Scientist: The target is small ribosomal subunit protein uS10, with this sequence: MPKSPLKTKEKEKEKEAEEKQRLRIRVRAYDHKILDSSVKQIVDTALRYGSEIHGPVPLPTEIKKYTVNRSSFVHKNAREQFEMRVHRRLIDILNPTAKVVEAMTNLNLPAGVDIEIKM

The starting minibinder is: SKEEIRRFLYSYPGIKKEIYEIIQDEEEYRRRSRAIMLEEGYSEEFTDIVLDVILEAAEIYKEMKEREEEENQ

Predicted starting complex, target first:
């Protein structure tokens, strides 16, 4: 006598998995070539552990401006403005296991790459 | 496609607020960001699509803030 509590249970599990957890990774760097290499490393690692991935998506580049005052006897009010570009990528790892989370925190990324991980 | 990019970007919590806070002048931002994305190697078509979605996100958040301010009065 086949009842369908199993089918309902499977449907609820799929909804819960889809709704419950994702690992949101933001990667920032001043050099887009190093950034893209690091993003590839993150994606390859997640796929190795069998996770599903959304992204990477380029976020708007953050432009930081700063002013340097130069002491010049002739031009006391002269100022120079410099800007730095922060390139960003956003990656979403679906239903990450503890091993994936540990692997992401243990990644060995080059200097100048900053990772922010949220659940 | 544009709709796929919109769905992906808007699914990230707080992304509209972040975009709104970054953009101070829409015309200047679009011009500079277009140049930057082309330097990064994106095609012109993809670049323009992404920028349209980004500017849409900033406007949506702006409208949300204005609506909340009216309700608090």
């Amino acid at each position: 006598m086949p009842k369908s509590p199993l089918k309902t249970k499977e449907k609820e599990k799929e909804k819960e998995a889809e709704e419950k957890q994702r690992l949101r990774i933001r990667v920032r760097a001043y050099d887009h070539k190093i950034l893209d290499s690091s993003v590839k490393q993150i994606v390859d690692t997640a796929l190795r552990y069998g996770s599903e991935i959304h992204g990477p998506v380029p976020l708007p580049t953050e432009i930081k401006k700063y002013t340097v005052n130069r002491s010049s006897f002739v031009h006391k009010n002269a100022r120079e403005q410099f800007e730095m570009r922060v390139h960003r990528r956003l990656i979403d790892i679906l239903n990450p296991t503890a091993k994936v989370v540990e692997a992401m925190t243990n990644l060995n990324l080059p200097a100048g790459v900053d990772i922010e991980i949220k659940m | 496609s544009k709709e796929e990019i919109r769905r992906f970007l808007y699914s990230y919590p707080g992304i509209k607020k972040e975009i709104y806070e970054i953009i101070q002048d829409e015309e200047e931002y679009r011009r500079r960001s277009r140049a930057i994305m082309l330097e990064e190697g994106y095609s012109e078509e993809f670049t323009d699509i992404v920028l349209d979605v980004i500017l849409e996100a900033a406007e949506i958040y702006k409208e949300m803030k204005e609506r909340e301010e009216e309700e608090n009065q």

Colleague: Every structure and every effect on binding here is computed, not measured.

Scientist: How does predicted binding shift, if at all, with the binder mutation V50I?

Colleague: It shifts upward. Val50, in the binder's fourth helix, only grazes the target's Pro58, whereas isoleucine packs against it. The extra carbon probably fills a small gap beside the nonpolar proline ring. This design becomes the template, the best so far, on which further mutations are made.

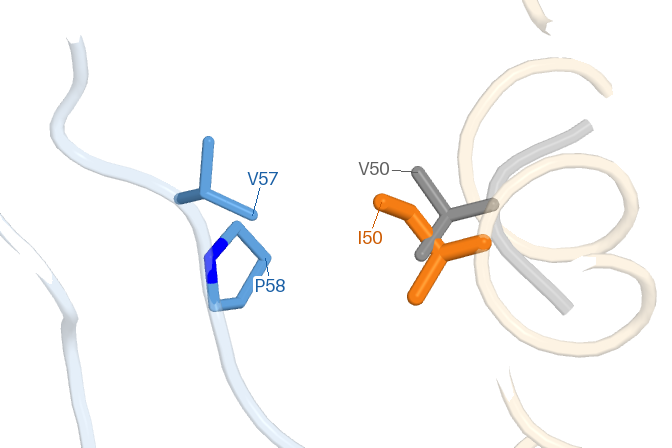
V50I beside target Val57 and Pro58, with the old side chain in gray, the new one in orange and target residues in blue. Only one of the repeated predictions is pictured each time, with dashes for its possible hydrogen bonds; some don't hold up in repeat predictions, and the text doesn't count them.

Scientist: Where does a design with E18D, R32K, E40I and Y42F stand relative to the template?

Colleague: Far behind, by prediction, with no reliable placement on the target. In the template, binder Glu18 forms salt bridges with target Arg26 and Arg88, binder Arg32 pairs with target Glu83, and binder Glu40 and Tyr42 both hold target Arg89. Disturbing these polar links may be the cause, but no single mutation can be blamed.

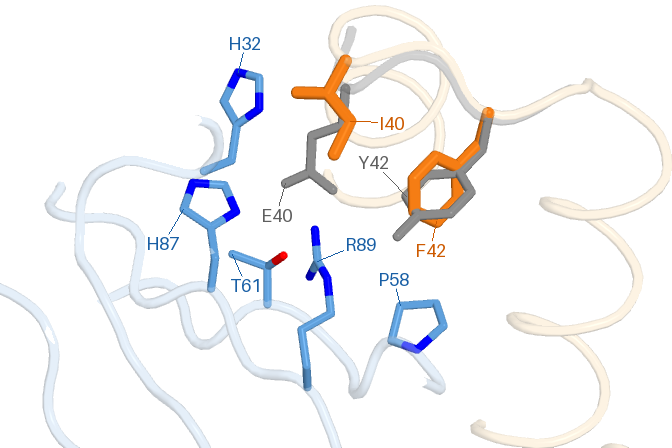
E40I and Y42F laid onto the template's pose, near target His32, Pro58, His87 and Arg89.

Scientist: Is Y42D predicted to bind worse than the template?

Colleague: Yes, worse. Tyr42, in a binder loop, rests on target Pro58 and hydrogen-bonds to Arg89. Aspartate's charge might suit an arginine, but it is probably too short and polar to replace the ring. Its own contacts are uncertain.

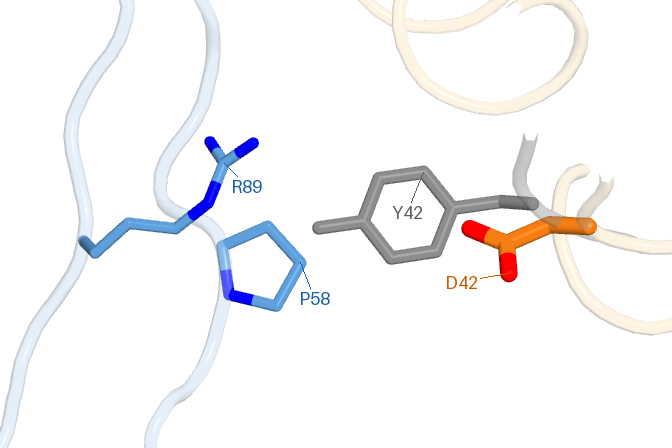
Y42D laid onto the template's pose, beside target Pro58 and Arg89.

Scientist: Tell me how E18L, E28T, Y29M and I36F together alter the interaction.

Colleague: The predicted interaction is greatly diminished, and no clear binding arrangement emerges. The binder gives up Glu18's charge and the Tyr29 hydroxyl that bonds to the backbone of target Thr61. It also puts a bulky ring where Ile36 fits against target Ile63 and Arg85. Binder Glu28 has no steady contact to lose, but the individual effects can't be separated.

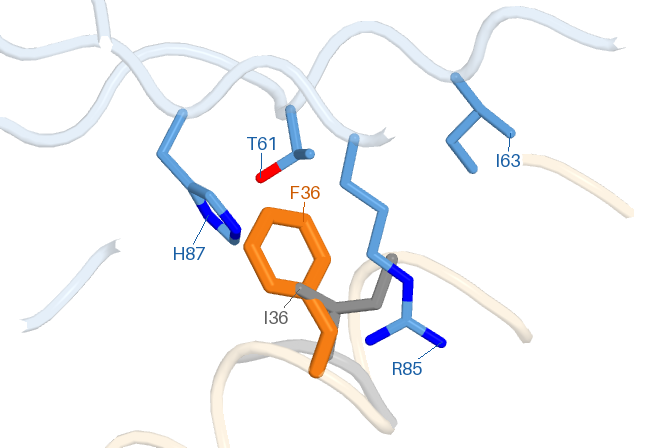
I36F laid onto the template's pose, among target Thr61, Ile63, Arg85 and His87.

Scientist: Is R32E going to bind the target worse?

Colleague: No, it is expected to bind about equally. Arg32, in the binder's third helix, pairs with target Glu83 but sits near the positive Arg85. Glutamate pairs with target Lys65 instead and still leans on Ile63. This patch offers both charges, so one salt bridge seems to replace another. The template keeps arginine.

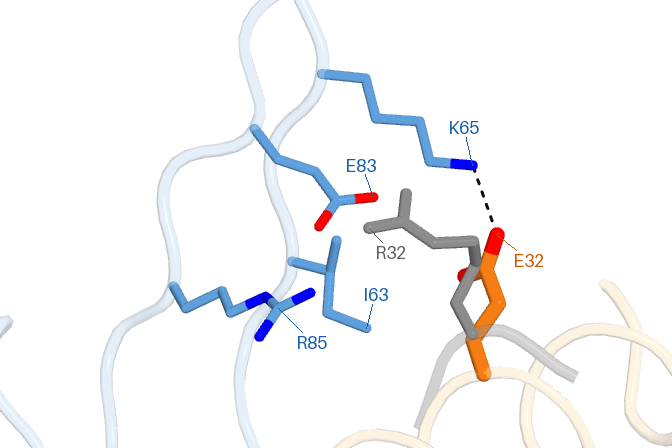
R32E with target Ile63, Lys65, Glu83 and Arg85.

Scientist: Which way, if any, does E40P shift predicted binding?

Colleague: Downward, leaving the binder's position uncertain. Glu40, also in the third helix, touches target His32, hydrogen-bonds to His87 and forms a salt bridge with Arg89. Proline can't supply those polar interactions and may also distort the helix.

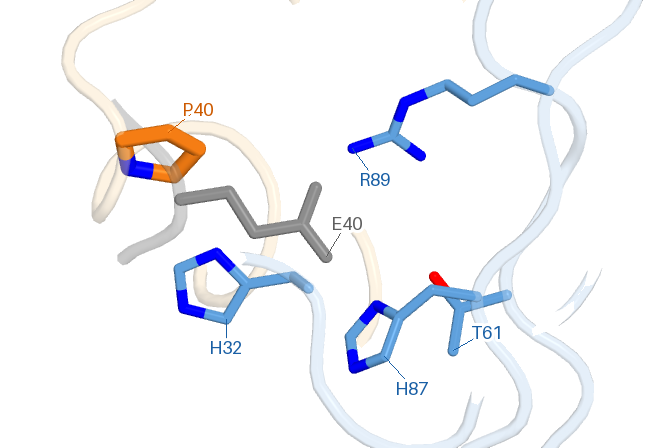
E40P laid onto the template's pose, near target His32, His87 and Arg89.

Scientist: Where does P13Y stand against the template?

Colleague: Far behind in the prediction, without a dependable bound structure. Pro13 lies in a binder loop against target Arg24. Proline restricts the backbone, so tyrosine may loosen the loop, or it may simply be too large for the space.

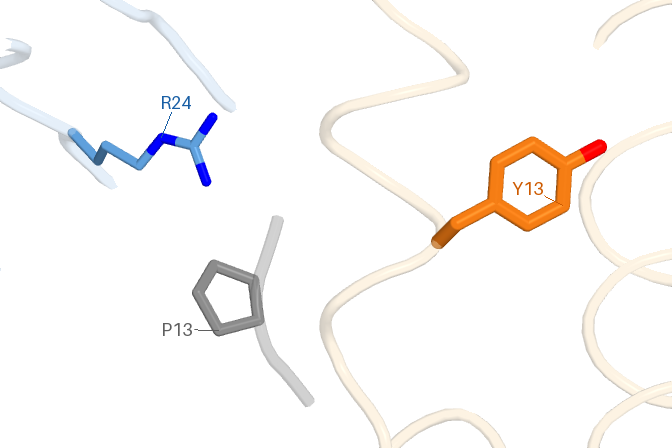
P13Y laid onto the template's pose, beside target Arg24.

Scientist: Is E18A worse at binding than the template?

Colleague: Yes, it is predicted to be far worse, and it finds no convincing fit. Alanine removes the carboxylate that links the binder's second helix to target Arg26 and Arg88. As the only mutation here, it suggests those salt bridges are an important anchor.

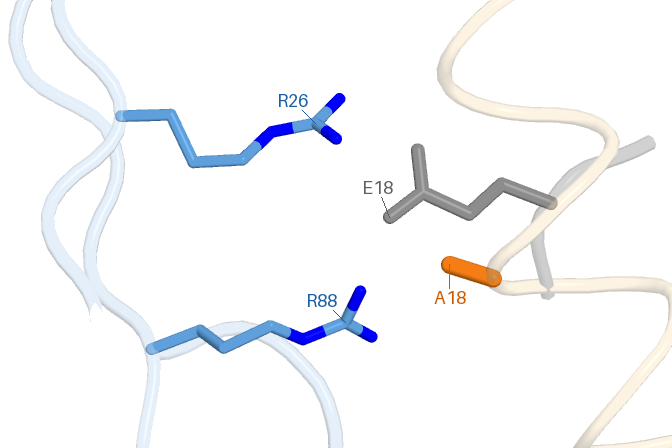
E18A laid onto the template's pose, facing target Arg26 and Arg88.

Scientist: How does I36A alter the interaction?

Colleague: The modelled interaction is diminished. Ile36, in the binder's third helix, lies against target Ile63 and Arg85, whose long side chain offers nonpolar surface as well as charge. Alanine probably leaves a hollow there, though the new arrangement is too uncertain to show it.

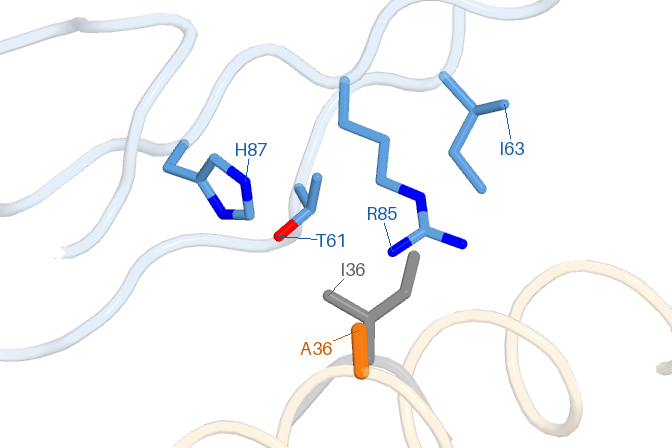
I36A laid onto the template's pose, among target Thr61, Ile63, Arg85 and His87.

Scientist: Is F8W going to bind worse?

Colleague: Yes, worse, according to the prediction. Phe8, in the binder's first helix, nestles among target His54, Val57, Leu90 and Asp92. Tryptophan is also aromatic, but its double ring may be too big for this site, and the design has no well-defined placement.

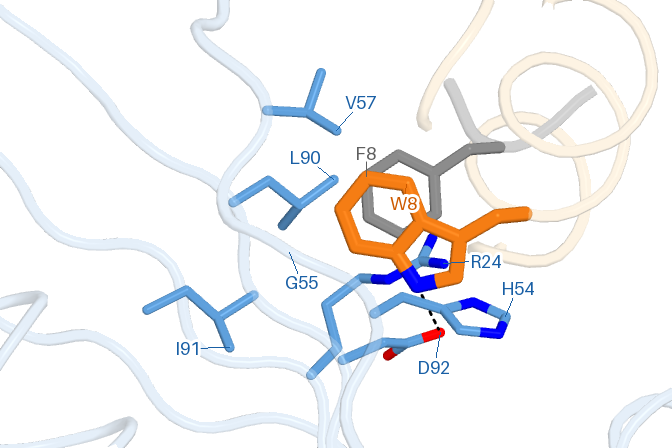
F8W among target His54, Val57, Leu90 and Asp92.

Scientist: Does predicted binding shift with F46L?

Colleague: It shifts downward. Phe46, in the binder's fourth helix, joins Tyr42 and Ile50 around target Pro58. The leucine's contacts can't be trusted, but aromatic faces pack well on proline, so being hydrophobic may not be enough here.

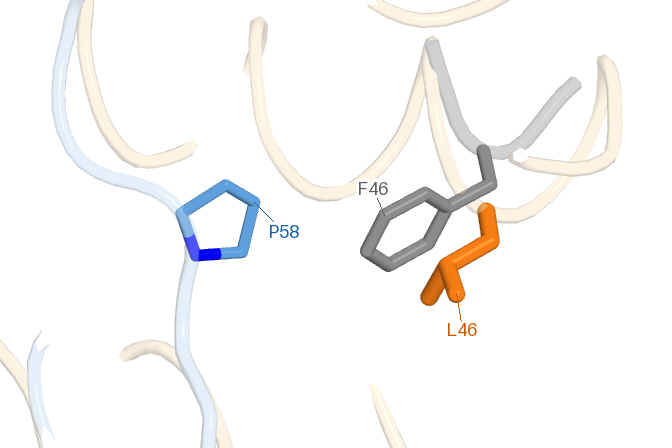
F46L beside target Pro58.

Scientist: Where does Y12V stand relative to the template?

Colleague: Ahead in predicted binding. Tyr12, in a binder loop, lies against target Arg24 and Leu90, and valine keeps only Arg24. Elsewhere, binder Phe8 gains contact with target Gly55, while binder Ile15 loses target Leu59. These exchanges don't clearly explain the gain. Y12V joins V50I in the template.

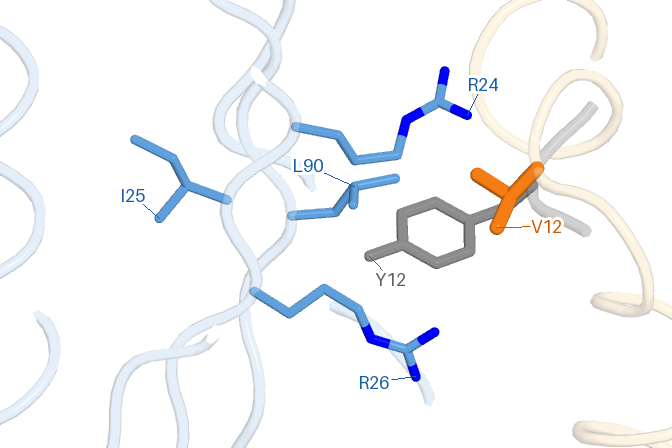
Y12V with target Arg24, Ile25, Arg26 and Leu90.

Scientist: Is E18Q worse at binding than this template?

Colleague: Yes, far worse as modelled, with no settled position on the target. Glutamine has nearly the shape of glutamate and can still hydrogen-bond, but it is neutral. Together with E18A, this suggests that target Arg26 and Arg88 need the negative charge itself.

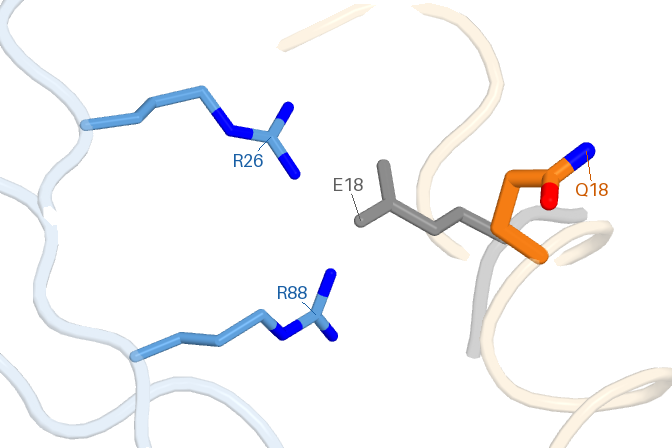
E18Q laid onto the template's pose, facing target Arg26 and Arg88.

Scientist: Tell me what L55E does to the interaction.

Colleague: The predicted interaction is enhanced, although neither residue at this spot in the binder's fourth helix steadily touches the target. Binder Tyr29 trades its packing on target Pro60 for Ile63, while binder Phe8 and Arg32 lose touch with target Gly55 and Ile63, respectively. The contacts offer no clear reason, though added negative charge might suit this arginine-rich surface from a distance. L55E is carried forward.

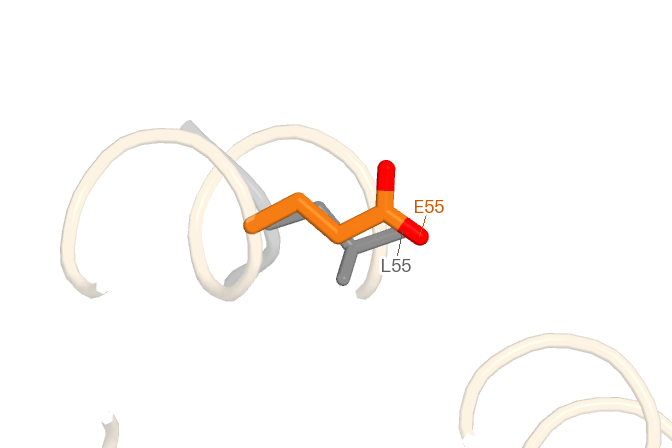
L55E on the binder, with no target residue close enough to be drawn.

Scientist: Is a design with I22A, E39S, E40N and Y42F going to bind worse?

Colleague: Yes, it is expected to be far worse, and its placement is unresolved. Alanine shortens binder Ile22, which meets target Pro60 and Glu62. The other mutations remove the charges that pair with target Arg85 and Arg89, plus the hydroxyl that bonds to Arg89. Any of these losses could contribute.

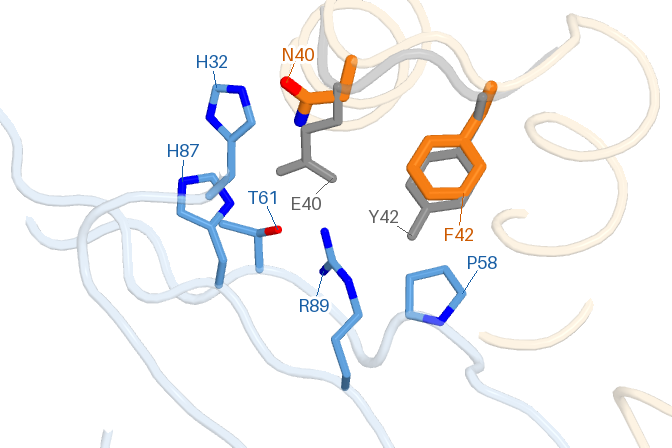
E40N and Y42F laid onto the template's pose, near target His32, Pro58, His87 and Arg89.

Scientist: How does binding shift, if at all, with E39Y?

Colleague: Sharply downward, in the prediction. Glu39, in the binder's third helix, forms a salt bridge with target Arg85, whereas tyrosine rests on target His32. Binder Phe8 regains target Gly55, but binder Ile22 and Tyr29 lose target Glu62 and Ile63, respectively. The new packing apparently can't make up for the lost charge pairing and contacts.

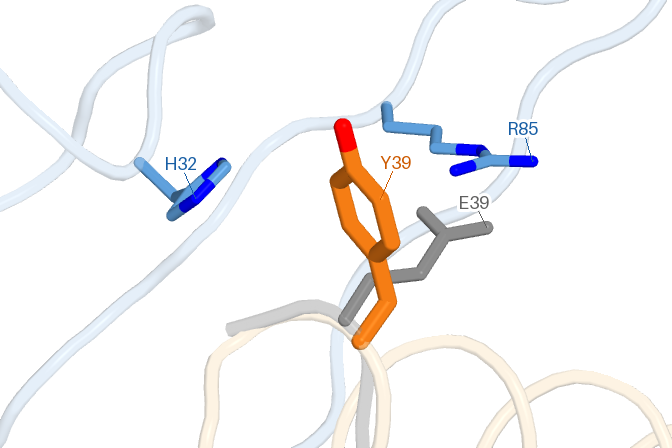
E39Y with target His32 and Arg85.

Scientist: Where does R32K stand on its own?

Colleague: Level with the template in predicted binding, so it isn't kept. Lysine preserves the salt bridge to target Glu83 and picks up Ile63, but it has target Lys65 as a like-charged neighbor in place of Arg85. As with R32E, the trade seems to balance.

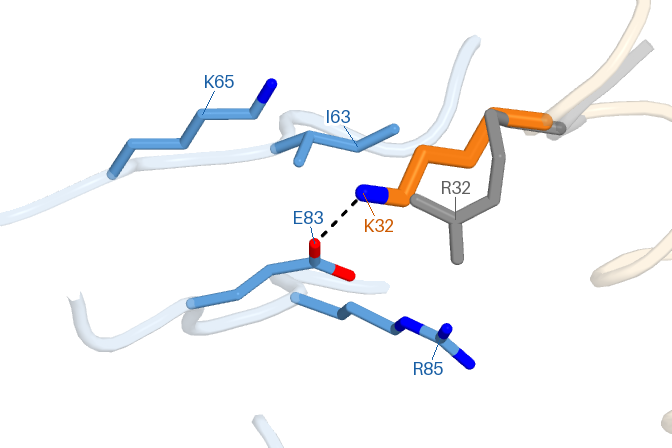
R32K with target Ile63, Lys65, Glu83 and Arg85.

Scientist: Is a design with S1G, F8Y, I23V and R32K worse than the template?

Colleague: No, it is predicted to bind better. Binder Tyr8 keeps the ring's packing on target His54, Val57, Leu90 and Asp92, though not Ile91. It adds hydrogen bonds to the backbones of His54 and Asp92 and to Asp92's side chain. Binder positions 1 and 23 make no lasting contact before or after, and Lys32 behaves as it does alone. F8Y is thus the likeliest contributor, but no design isolates it. All four mutations enter the template.

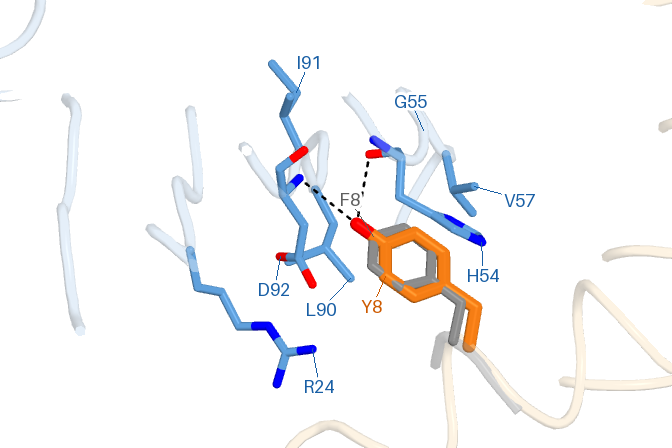
F8Y among target His54, Val57, Leu90, Ile91 and Asp92.

Scientist: How do Y8W, S11E, I22Y and Y29M alter the interaction?

Colleague: The computed interaction is greatly diminished, with no trustworthy bound arrangement. The binder loses the hydroxyls of Tyr8, Ser11 and Tyr29, residues that hydrogen-bond to target His54 and Asp92, to Arg24, and to Thr61, respectively. A large ring also replaces binder Ile22 against target Pro60 and Glu62. Lost bonds and crowding are both plausible, but the mutations can't be judged separately.

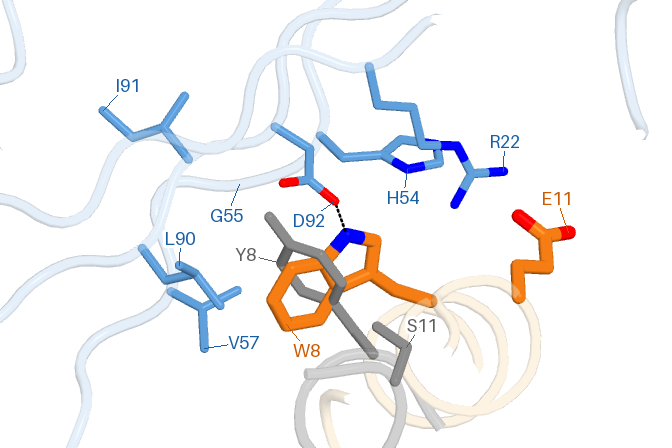
Y8W and S11E near target Arg22, His54, Val57, Leu90 and Asp92.

Scientist: Which design is best overall?

Colleague: The one carrying S1G, F8Y, Y12V, I23V, R32K, V50I and L55E. It is predicted to bind far better than the starting design, and its interface is modelled with confidence. Its sequence is: GKEEIRRYLYSVPGIKKEIYEIVQDEEEYRRKSRAIMLEEGYSEEFTDIILDVIEEAAEIYKEMKEREEEENQ

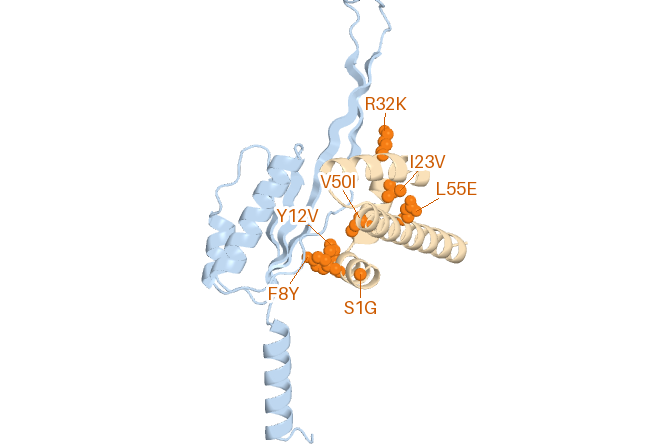
The whole final complex, with the target in pale blue, the binder in pale orange and side chains that differ from the start as orange spheres.

Scientist: What does this target want from a binder?

Colleague: The predictions favor acidic side chains facing its arginines: binder Glu18 for target Arg26 and Arg88, Glu39 for Arg85, and Glu40 for Arg89. They also favor close nonpolar packing, with binder Tyr42, Phe46 and Ile50 around target Pro58, and binder Ile36 against target Ile63 and Arg85. Binder position 8 suits a single aromatic ring, with tyrosine offering extra hydrogen bonds. Valine at 12 and glutamate at 55 help for less clear reasons, while position 32 accepts arginine, lysine or glutamate.

The predictions argue against neutralizing the binder's arginine-facing glutamates, even with a look-alike such as glutamine at 18. They also disfavor shrinking the side chains at 36, 42 or 46, putting proline at 40, and adding bulk with tryptophan at 8 or tyrosine in place of Pro13.